# A nanobody against a helical face of an Hpt domain

A surface that mixes charges with small hydrophobic side chains asks two things of a binder: to cover the nonpolar spots, and to replace the water that it strips from the charged ones. The target here, an Hpt domain-containing protein from a Myxococcales bacterium, posed that problem on a mostly helical face, where aspartate, glutamate and arginine lay among valine, leucine and alanine.

Target sequence: MYRQNPAIMRLRAAYWASLPRKLDSIEVHCLAARSTAESLIQAVREVGQVKGTAGTIGFPDVAEVMSRLEAALIAYSTGERSWTEIEEALATARITVTSPRSKRRS

Starting nanobody (VHH) sequence: QVQLVETGGGLVQPGGSLRLSCTASGFTIIGRPLTWYRQAPGKQRELVAVIGSTSNMTNYTDSVRGRFTISRDNTKNMVYLQMNSLKPEDTAVYYCNVHRLSSWGQGTQVTVSS

Folding the sequences together gives this model.
Amino acid sequence: MYRQNPAIMRLRAAYWASLPRKLDSIEVHCLAARSTAESLIQAVREVGQVKGTAGTIGFPDVAEVMSRLEAALIAYSTGERSWTEIEEALATARITVTSPRSKRRS
Amino acid sequence: QVQLVETGGGLVQPGGSLRLSCTASGFTIIGRPLTWYRQAPGKQRELVAVIGSTSNMTNYTDSVRGRFTISRDNTKNMVYLQMNSLKPEDTAVYYCNVHRLSSWGQGTQVTVSS
């Protein structure tokens, strides 16, 4: 968010570094969501946590892809959308969290 | 040519163990989530286990949790399913799959019967 505060810069950097592992956890729950309601519930919870934190700490692009993944999971749970949309949203999220120089503050 | 080959199935008594293997060729499993599915006669294919793309994060369907263990060996391009405390309900053809891959192998038959 601000480059002028070293503590905030370190917090944002640490959070960014944690995103691939957080996405790994989301991924295994998404992939199991067709088989168990618990996995679907957990996937939605973890996606919501990353969406909220990323938006607050200054990664709006991460928050946006998590919002899309959250929406796809919820629509899947109600029968409104297919599994394919979860797969597409998950792939987009992976690209977003592994592209460190393309997502400055935007 | 992309190919998945499942092996290690067989006939086993209840309470027994089997280790399934899946060999991938024509592509690398590195960076991809890996899954095991099973299909019993007259039923739809169901997920059994999943392992994440870059970590040892795993998930399981409830009926096998605590009894089955999925693992991967990226250097051999293989995925495994260790199956312990087998029950007649585990009888099925088992398939491995790689996330976003649309083709399936022939599977390996597991039969749990006394």
């Amino acid at each position: 968010m601000y480059r002028q505060n070293p503590a905030i810069m370190r917090l944002r950097a640490a959070y960014w570094a944690s995103l691939p592992r957080k996405l790994d956890s989301i991924e295994v729950h998404c992939l199991a969501a067709r088989s168990t309601a618990e996995s679907l519930i957990q996937a939605v919870r973890e996606v919501g946590q990353v969406k909220g934190t990323a938006g607050t700490i200054g990664f709006p692009d991460v928050a946006e892809v998590m919002s899309r993944l959250e929406a796809a999971l919820i629509a899947y749970s109600t029968g409104e959308r297919s599994w394919t949309e979860i797969e597409e949203a998950l792939a987009t999220a992976r690209i977003t969290v592994t592209s460190p120089r393309s997502k400055r503050r935007s | 040519q992309v190919q998945l080959v499942e092996t290690g199935g067989g006939l086993v008594q209840p309470g027994g163990s089997l280790r399934l293997s899946c060999t991938a060729s024509g592509f690398t499993i590195i960076g991809r989530p890996l899954t095991w599915y099973r299909q019993a006669p007259g039923k739809q294919r169901e997920l059994v286990a999943v392992i994440g793309s870059t970590s040892n994060m795993t998930n399981y369907t409830d009926s096998v949790r605590g009894r089955f263990t999925i693992s991967r060996d990226n250097t051999k391009n293989m995925v495994y399913l260790q199956m312990n405390s087998l029950k007649p309900e585990d009888t099925a053809v088992y398939y491995c799959n790689v996330h976003r891959l649309s083709s399936w192998g022939q599977g390996t038959q597991v039969t749990v019967s006394s």

Residues are numbered sequentially along each chain, without an antibody numbering scheme. All structures and outcomes here were computed, and none was tested by experiment. Each mutant carried one or more swaps in the binder and was compared with the parent, meaning the best design up to that point.

## CDR1 and CDR3

The first mutant, T28S, removed a methyl group from a CDR1 threonine that had no lasting contact with the target. The verdict was essentially unchanged predicted binding, and the parent stayed. Serine made no lasting contact either, so the methyl probably had no work to do at the interface.

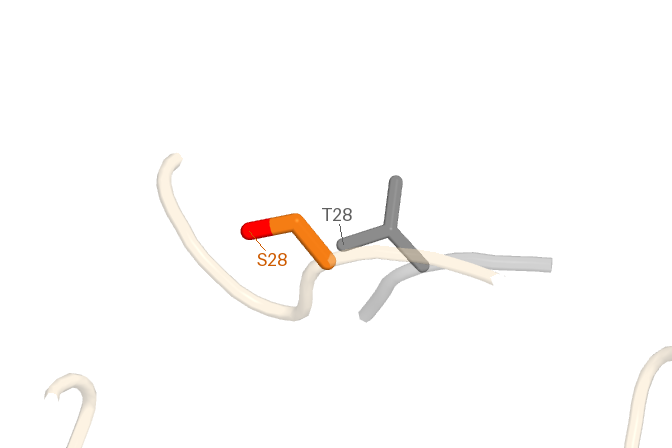
The binder's T28S swap, with the old side chain gray and the new one orange; target residues, blue in these close-ups, are too distant to be drawn here. Throughout, dashed lines are the polar contacts of just the one model drawn; a bond that most other predictions lack is treated as absent in the text.

H99F replaced a CDR3 histidine that rested against the target's E87. The thing to know about this swap is that it greatly strengthened the predicted interaction, and the mutant became the parent. Phenylalanine kept the contact with E87 and also reached the target's L31, L90 and A91. These residues form a nonpolar patch spanning two helices, and a larger ring with no polar atoms could likely cover it without leaving hydrogen-bonding groups unsatisfied.

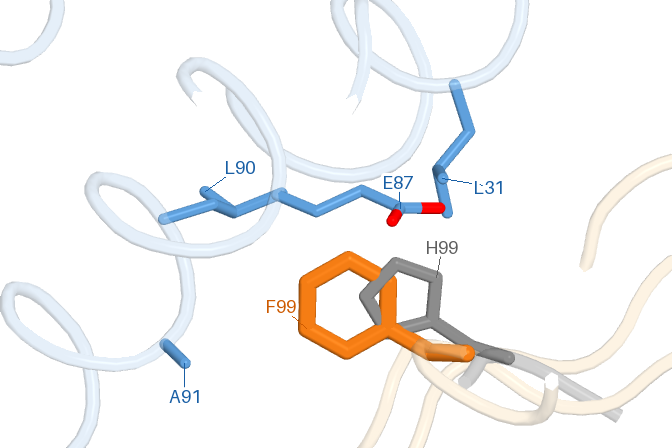
H99F in the binder, with target residues L31, E87, L90 and A91.

F99S then put a small polar residue in place of the ring lying on that patch. Its predicted affinity trailed the parent's by a wide margin, so F99 was kept. Serine only grazed the target's E87, and although the binder's R100 now leaned on that glutamate, the contacts with L31, L90 and A91 were gone from position 99. This supported the inference that covering the patch mattered.

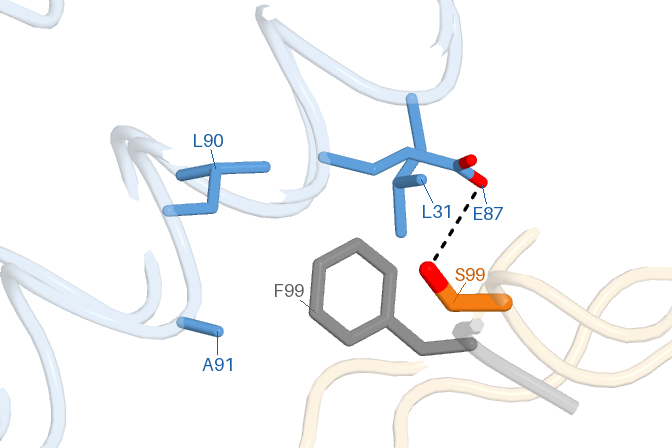
F99S in the binder, with target residues L31, E87, L90 and A91.

## CDR2 and the helix bearing the target's D24, E27 and V28

T58K lengthened a CDR2 residue that just brushed the target's V28, and gave it a positive charge. Against the parent, it was predicted to bind more weakly and was dropped. Lysine brushed V28 much as threonine had, so the contacts did not explain the loss.

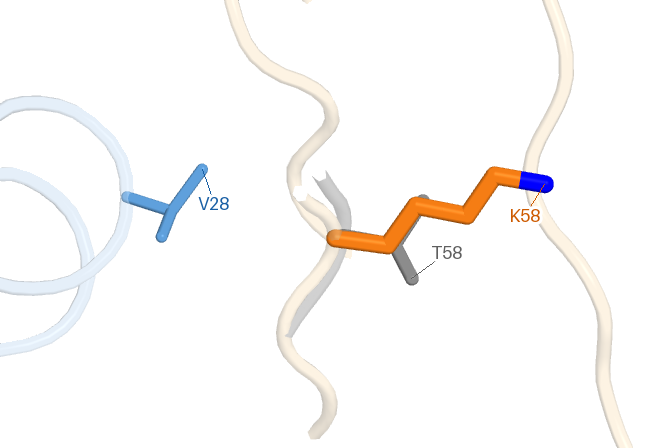
T58K in the binder, with the target's V28.

P33A/S53L/T58L changed three binder residues together. P33 in CDR1 had lain against the target's E27 and L31, S53 had hydrogen-bonded to E27 through both backbone and side chain, and T58 had its marginal contact with V28. The verdict was sharply reduced predicted binding, and the parent stood. No reliable bound arrangement emerged, leaving no new contacts to inspect. Leucine cannot replace a hydroxyl's hydrogen bond to a carboxylate, which made S53L a suspect, but the blame could not be divided among the swaps.

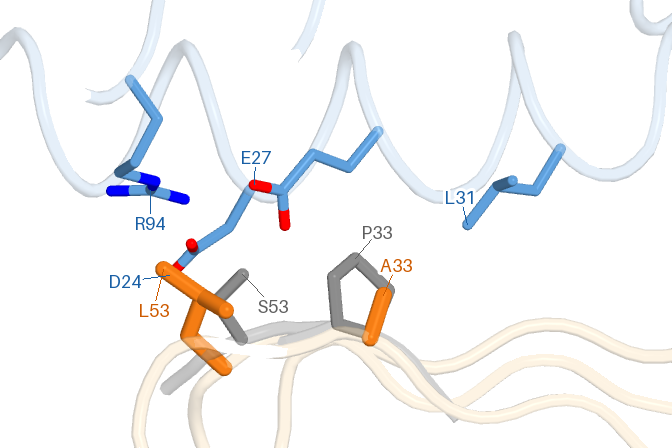
S53L and P33A from the mutant laid onto the parent's pose, with target residues D24, E27, L31 and R94.

M57I/R100K paired a CDR2 swap with one in CDR3. The binder's M57 had lain across the target's D24, S25 and V28, while its R100 had touched A91. Together the swaps strengthened the modelled interaction, and this mutant became the parent. Isoleucine kept methionine's partners and added the target's R21, and lysine formed a salt bridge with the target's E88. The binder's D62 also sat near the target's E38, a pairing of like charges seen in the starting design. A branched, less flexible side chain at 57 may have settled more readily on the helix, and the salt bridge may have helped, but neither swap was tested alone.

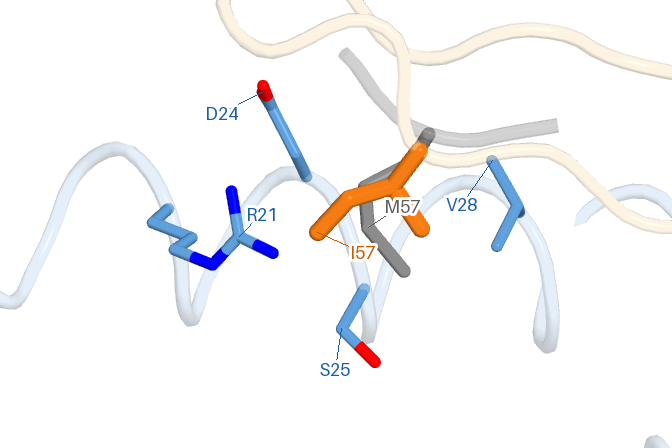
M57I in the binder, with target residues R21, D24, S25 and V28.

G52S/S53R/N59Q enlarged three CDR2 residues. In this parent, G52 skimmed the target's D24, E27 and V28, and S53 hydrogen-bonded to D24 and E27. N59 lay against the target's V28 and hydrogen-bonded to its backbone and to S39. The mutant's predicted affinity fell far short of the parent's, and it was discarded.

S52 only skimmed D24 and V28. R53 made a salt bridge with E27 but also pressed against the target's positively charged R94, and Q59 traded the asparagine's hydrogen bonds for contact with the target's A32. Nearby, the binder's T54 and S55 lost their backbone hydrogen bonds to D24, and I57 lost R21. The loop seemed to have been unseated, at a cost that a new salt bridge could not repay.

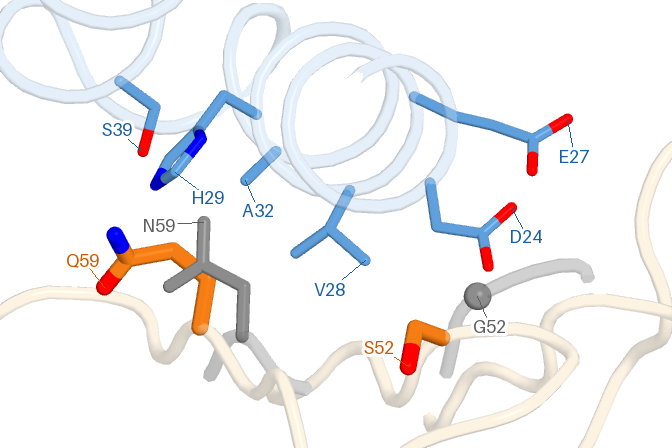
N59Q and G52S in the binder, with target residues D24, E27, V28, H29, A32 and S39.

T35F/G52K/S53R introduced an aromatic ring at the binder's T35, which had no regular partner on the target, and long cations at G52 and S53, which lay by the target's D24 and E27. Compared with the parent, predicted binding was much weaker, and the swaps were dropped. The mutant could not be placed on the target with confidence. Positive charge might look suited to those acids, but there may have been no room for such long side chains, and an effect of T35F could not be excluded.

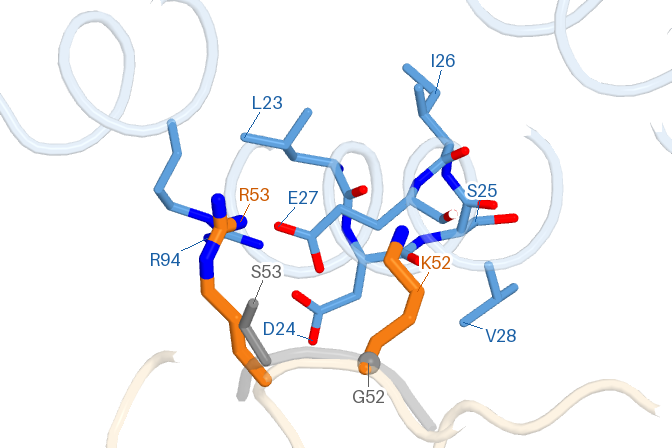
S53R and G52K from the mutant laid onto the parent's pose, with target residues including D24, E27, V28 and R94.

## Where CDR1 and CDR2 meet the target

P33A was next tried alone, removing the proline ring that touched the target's E27 and L31. The verdict was reduced predicted binding, so the parent kept its proline. Alanine still reached E27 but not L31, and the binder's S53 lost its backbone hydrogen bond to D24. In this parent, the ring apparently supplied useful nonpolar contact and may have helped to position the neighbouring loop.

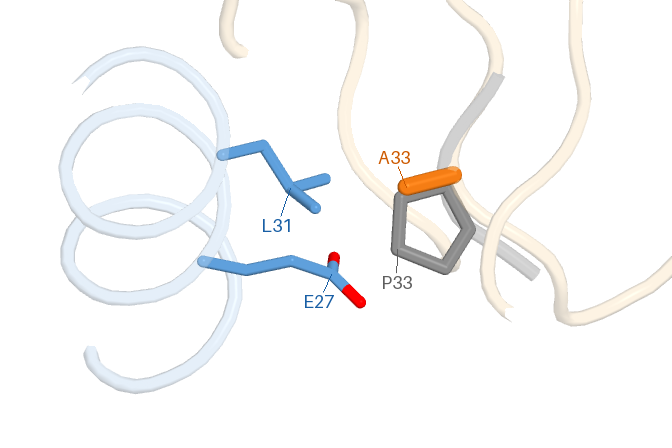
P33A in the binder, with target residues E27 and L31.

G52E/I57A placed an acid where glycine had skimmed the target's D24, E27 and V28, and shortened the isoleucine that covered R21, D24, S25 and V28. The pair greatly weakened the predicted interaction and was not kept. No dependable complex was obtained. Glutamate would be crowded beside two target acids, and alanine would cover less of the helix, so either swap could have been responsible.

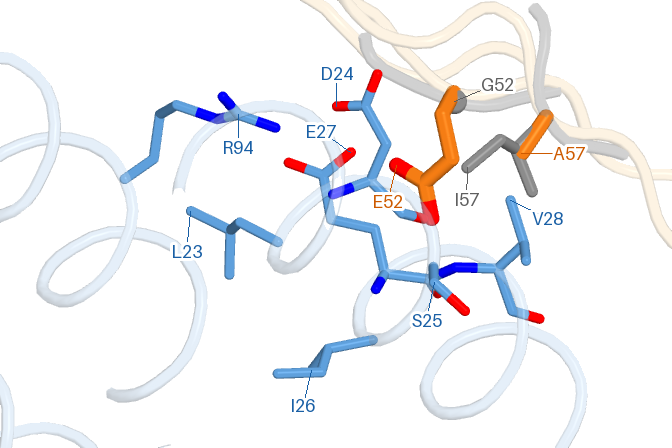
G52E and I57A from the mutant laid onto the parent's pose, with target residues including D24, S25, E27 and V28.

T28S came up again, now in the parent carrying I57, F99 and K100, where the threonine still had no settled contact with the target. Its predicted affinity roughly equalled that of the parent, which was retained. Serine again found no partner, as would be expected for a position outside the interface.

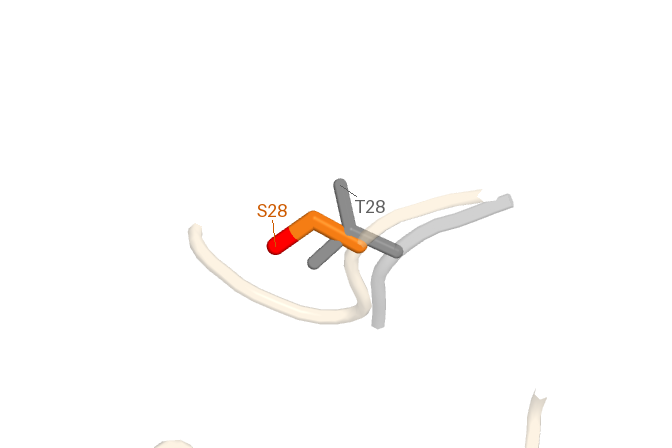
T28S in the binder, with no target residue near enough to be drawn.

G52L/I57M put leucine in place of the glycine beside the target's D24, E27 and V28, and returned methionine to the position covering R21, D24, S25 and V28. Set against the parent, this mutant was predicted to be far weaker, and it was rejected. It gave no trustworthy binding geometry. Because earlier designs had docked with M57, crowding by leucine at 52 was the likelier cause, though that swap was not isolated.

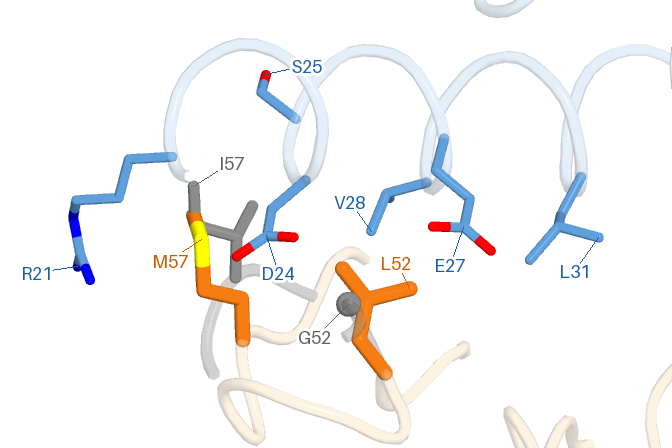
I57M and G52L in the binder, with target residues R21, D24, S25, E27, V28 and L31.

P33A/G52A/K100R touched all three CDRs. The binder's P33 had contacted the target's E27 and L31, G52 had lain lightly over D24, E27 and V28, and K100 had paired with E88. The verdict was improved predicted binding, and the mutant became the parent. A52 now packed against the target's D24, while R100 gave up the salt bridge and returned to A91. As before, A33 reached only E27, and S53 lost its backbone bond to D24.

Since P33A alone had been unfavorable, the gain probably came from the other swaps or from the combination. One reading is that a methyl group at 52 filled a small gap that larger side chains would overfill. The salt bridge to E88, at any rate, was dispensable in this setting.

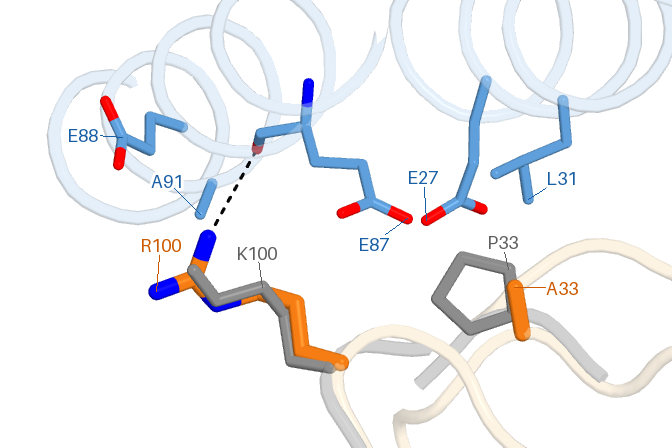
K100R and P33A in the binder, with target residues E27, L31, E87, E88 and A91.

## The CDR3 patch and the flanks of CDR2

F99R/R100E replaced the ring covering the target's L31, E87, L90 and A91, and reversed the charge of the arginine touching A91. These swaps weakened the modelled interaction, and the parent remained. R99 formed a salt bridge with the target's E27 and still touched L31, but it no longer covered L90 or A91, and E100 had no stable partner. The lost nonpolar contact plausibly outweighed the new ion pair.

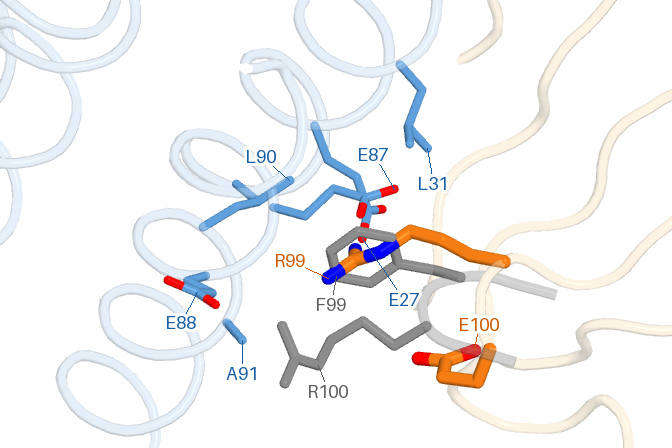
F99R and R100E in the binder, with target residues E27, L31, E87, E88, L90 and A91.

S53N/F99G altered the binder's serine that hydrogen-bonded to the target's E27 and removed the side chain lying on L31, E87, L90 and A91. Predicted affinity lagged far behind the parent's, and neither swap was carried forward. No convincing docked structure was found. Given the result with F99S, emptying position 99 could have been enough, so little could be learned about asparagine at 53.

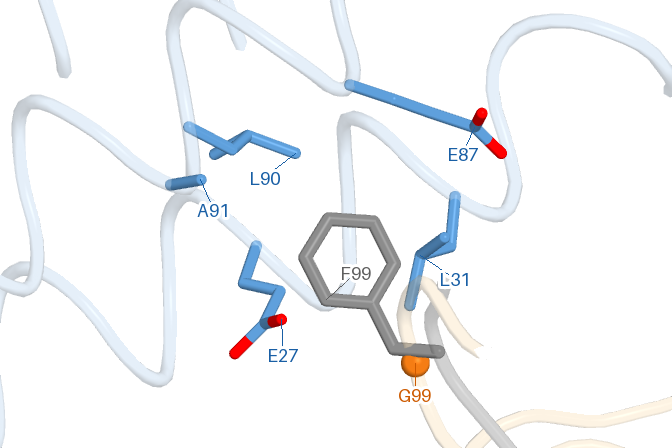
F99G in the binder, with target residues E27, L31, E87, L90 and A91.

F99R was then made alone, exchanging the ring on that same patch for a flexible cation. Relative to the parent, predicted binding was weaker, and phenylalanine stayed. This time arginine paired with the target's E87 while touching L31, and the binder's R100 lost its contact with A91. In both mutants carrying it, R99 found an acid but left L90 and A91 uncovered, suggesting that nonpolar coverage was worth more here than charge complementarity.

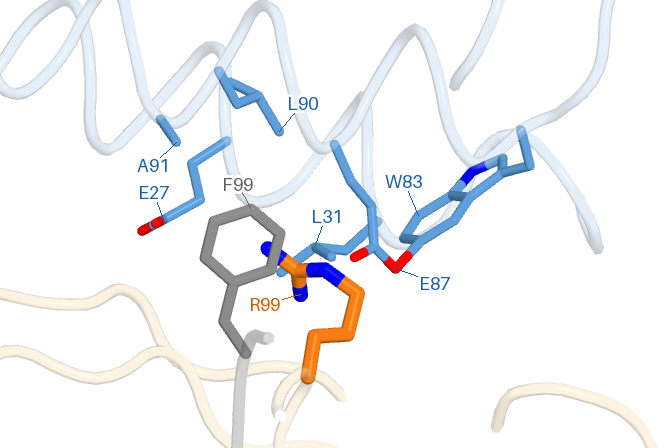
F99R in the binder, with target residues E27, L31, W83, E87, L90 and A91.

N59H replaced the asparagine that lay on the target's V28 and hydrogen-bonded to its backbone and to S39. The verdict was about the same predicted binding, and the parent was kept. Histidine lacked those hydrogen bonds but packed against V28 and A32, while the binder's F99 lost touch with A91. The added packing may have offset the losses, which implied that the asparagine's hydrogen bonds were not essential.

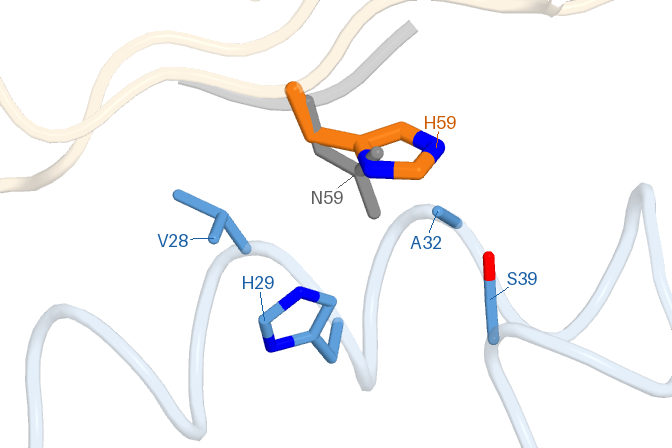
N59H in the binder, with target residues V28, H29, A32 and S39.

V50Y/N59Q/R100F enlarged the binder's valine that sat on the target's V28 and L31, lengthened the asparagine by V28 and S39, and put a ring in place of the arginine on A91. The combination severely weakened the predicted interaction and was discarded. Its position on the target could not be predicted reliably. Tyrosine may have been too large for the space at 50, but N59Q had also appeared in an earlier weak mutant, and no single cause could be assigned.

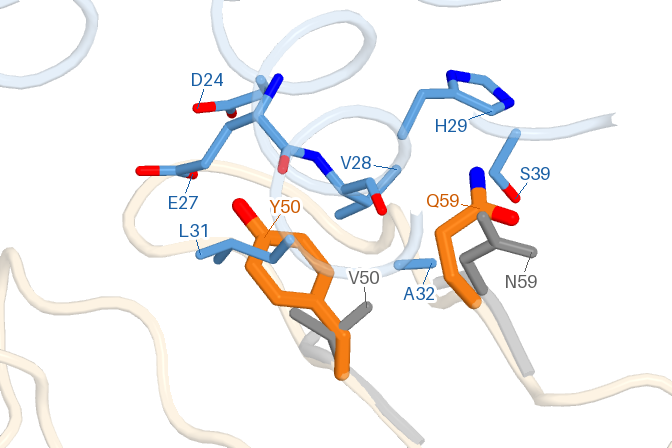
N59Q and V50Y from the mutant laid onto the parent's pose, with target residues including V28, L31, A32 and S39.

## What this target wants from a binder

The best design overall was the parent established by P33A/G52A/K100R. It differed from the start by P33A/G52A/M57I/H99F, with position 100 back at arginine. It was predicted to bind far better than the starting nanobody, with a confidently modelled interface.

Final sequence: QVQLVETGGGLVQPGGSLRLSCTASGFTIIGRALTWYRQAPGKQRELVAVIASTSNITNYTDSVRGRFTISRDNTKNMVYLQMNSLKPEDTAVYYCNVFRLSSWGQGTQVTVSS

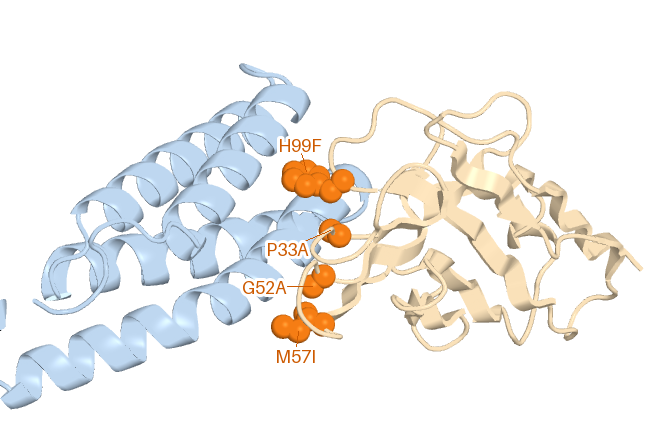
The final complex, with the target pale blue, the binder pale orange and the side chains that differ from the start as orange spheres.

The predictions most clearly favored a large nonpolar ring at binder position 99, covering the target's L31, L90 and A91 beside E87. Phenylalanine outperformed histidine, serine and arginine there. They also favored a compact CDR2, with alanine at 52 against the target's D24, the small hydroxyl-bearing S53, T54 and S55 hydrogen-bonding to E27 and D24, and isoleucine at 57 lying along R21, D24, S25 and V28. The binder's V50 and framework L47 completed the nonpolar contact over the target's V28, L31 and A32. These preferences were less certain, since the CDR2 swaps behind them came in combinations and positions 47, 54 and 55 were never varied.

The predictions left some freedom at binder position 28 (threonine or serine), 59 (asparagine or histidine) and 100 (arginine or lysine). Alanine at 33 was acceptable in the final combination, though proline did better when that swap was tested alone. They disfavored lysine at 58, and every mutant with a residue larger than alanine at 52, a replacement for S53 or tyrosine at 50. Above all, they argued against giving up close packing for a salt bridge simply because the target offered acids.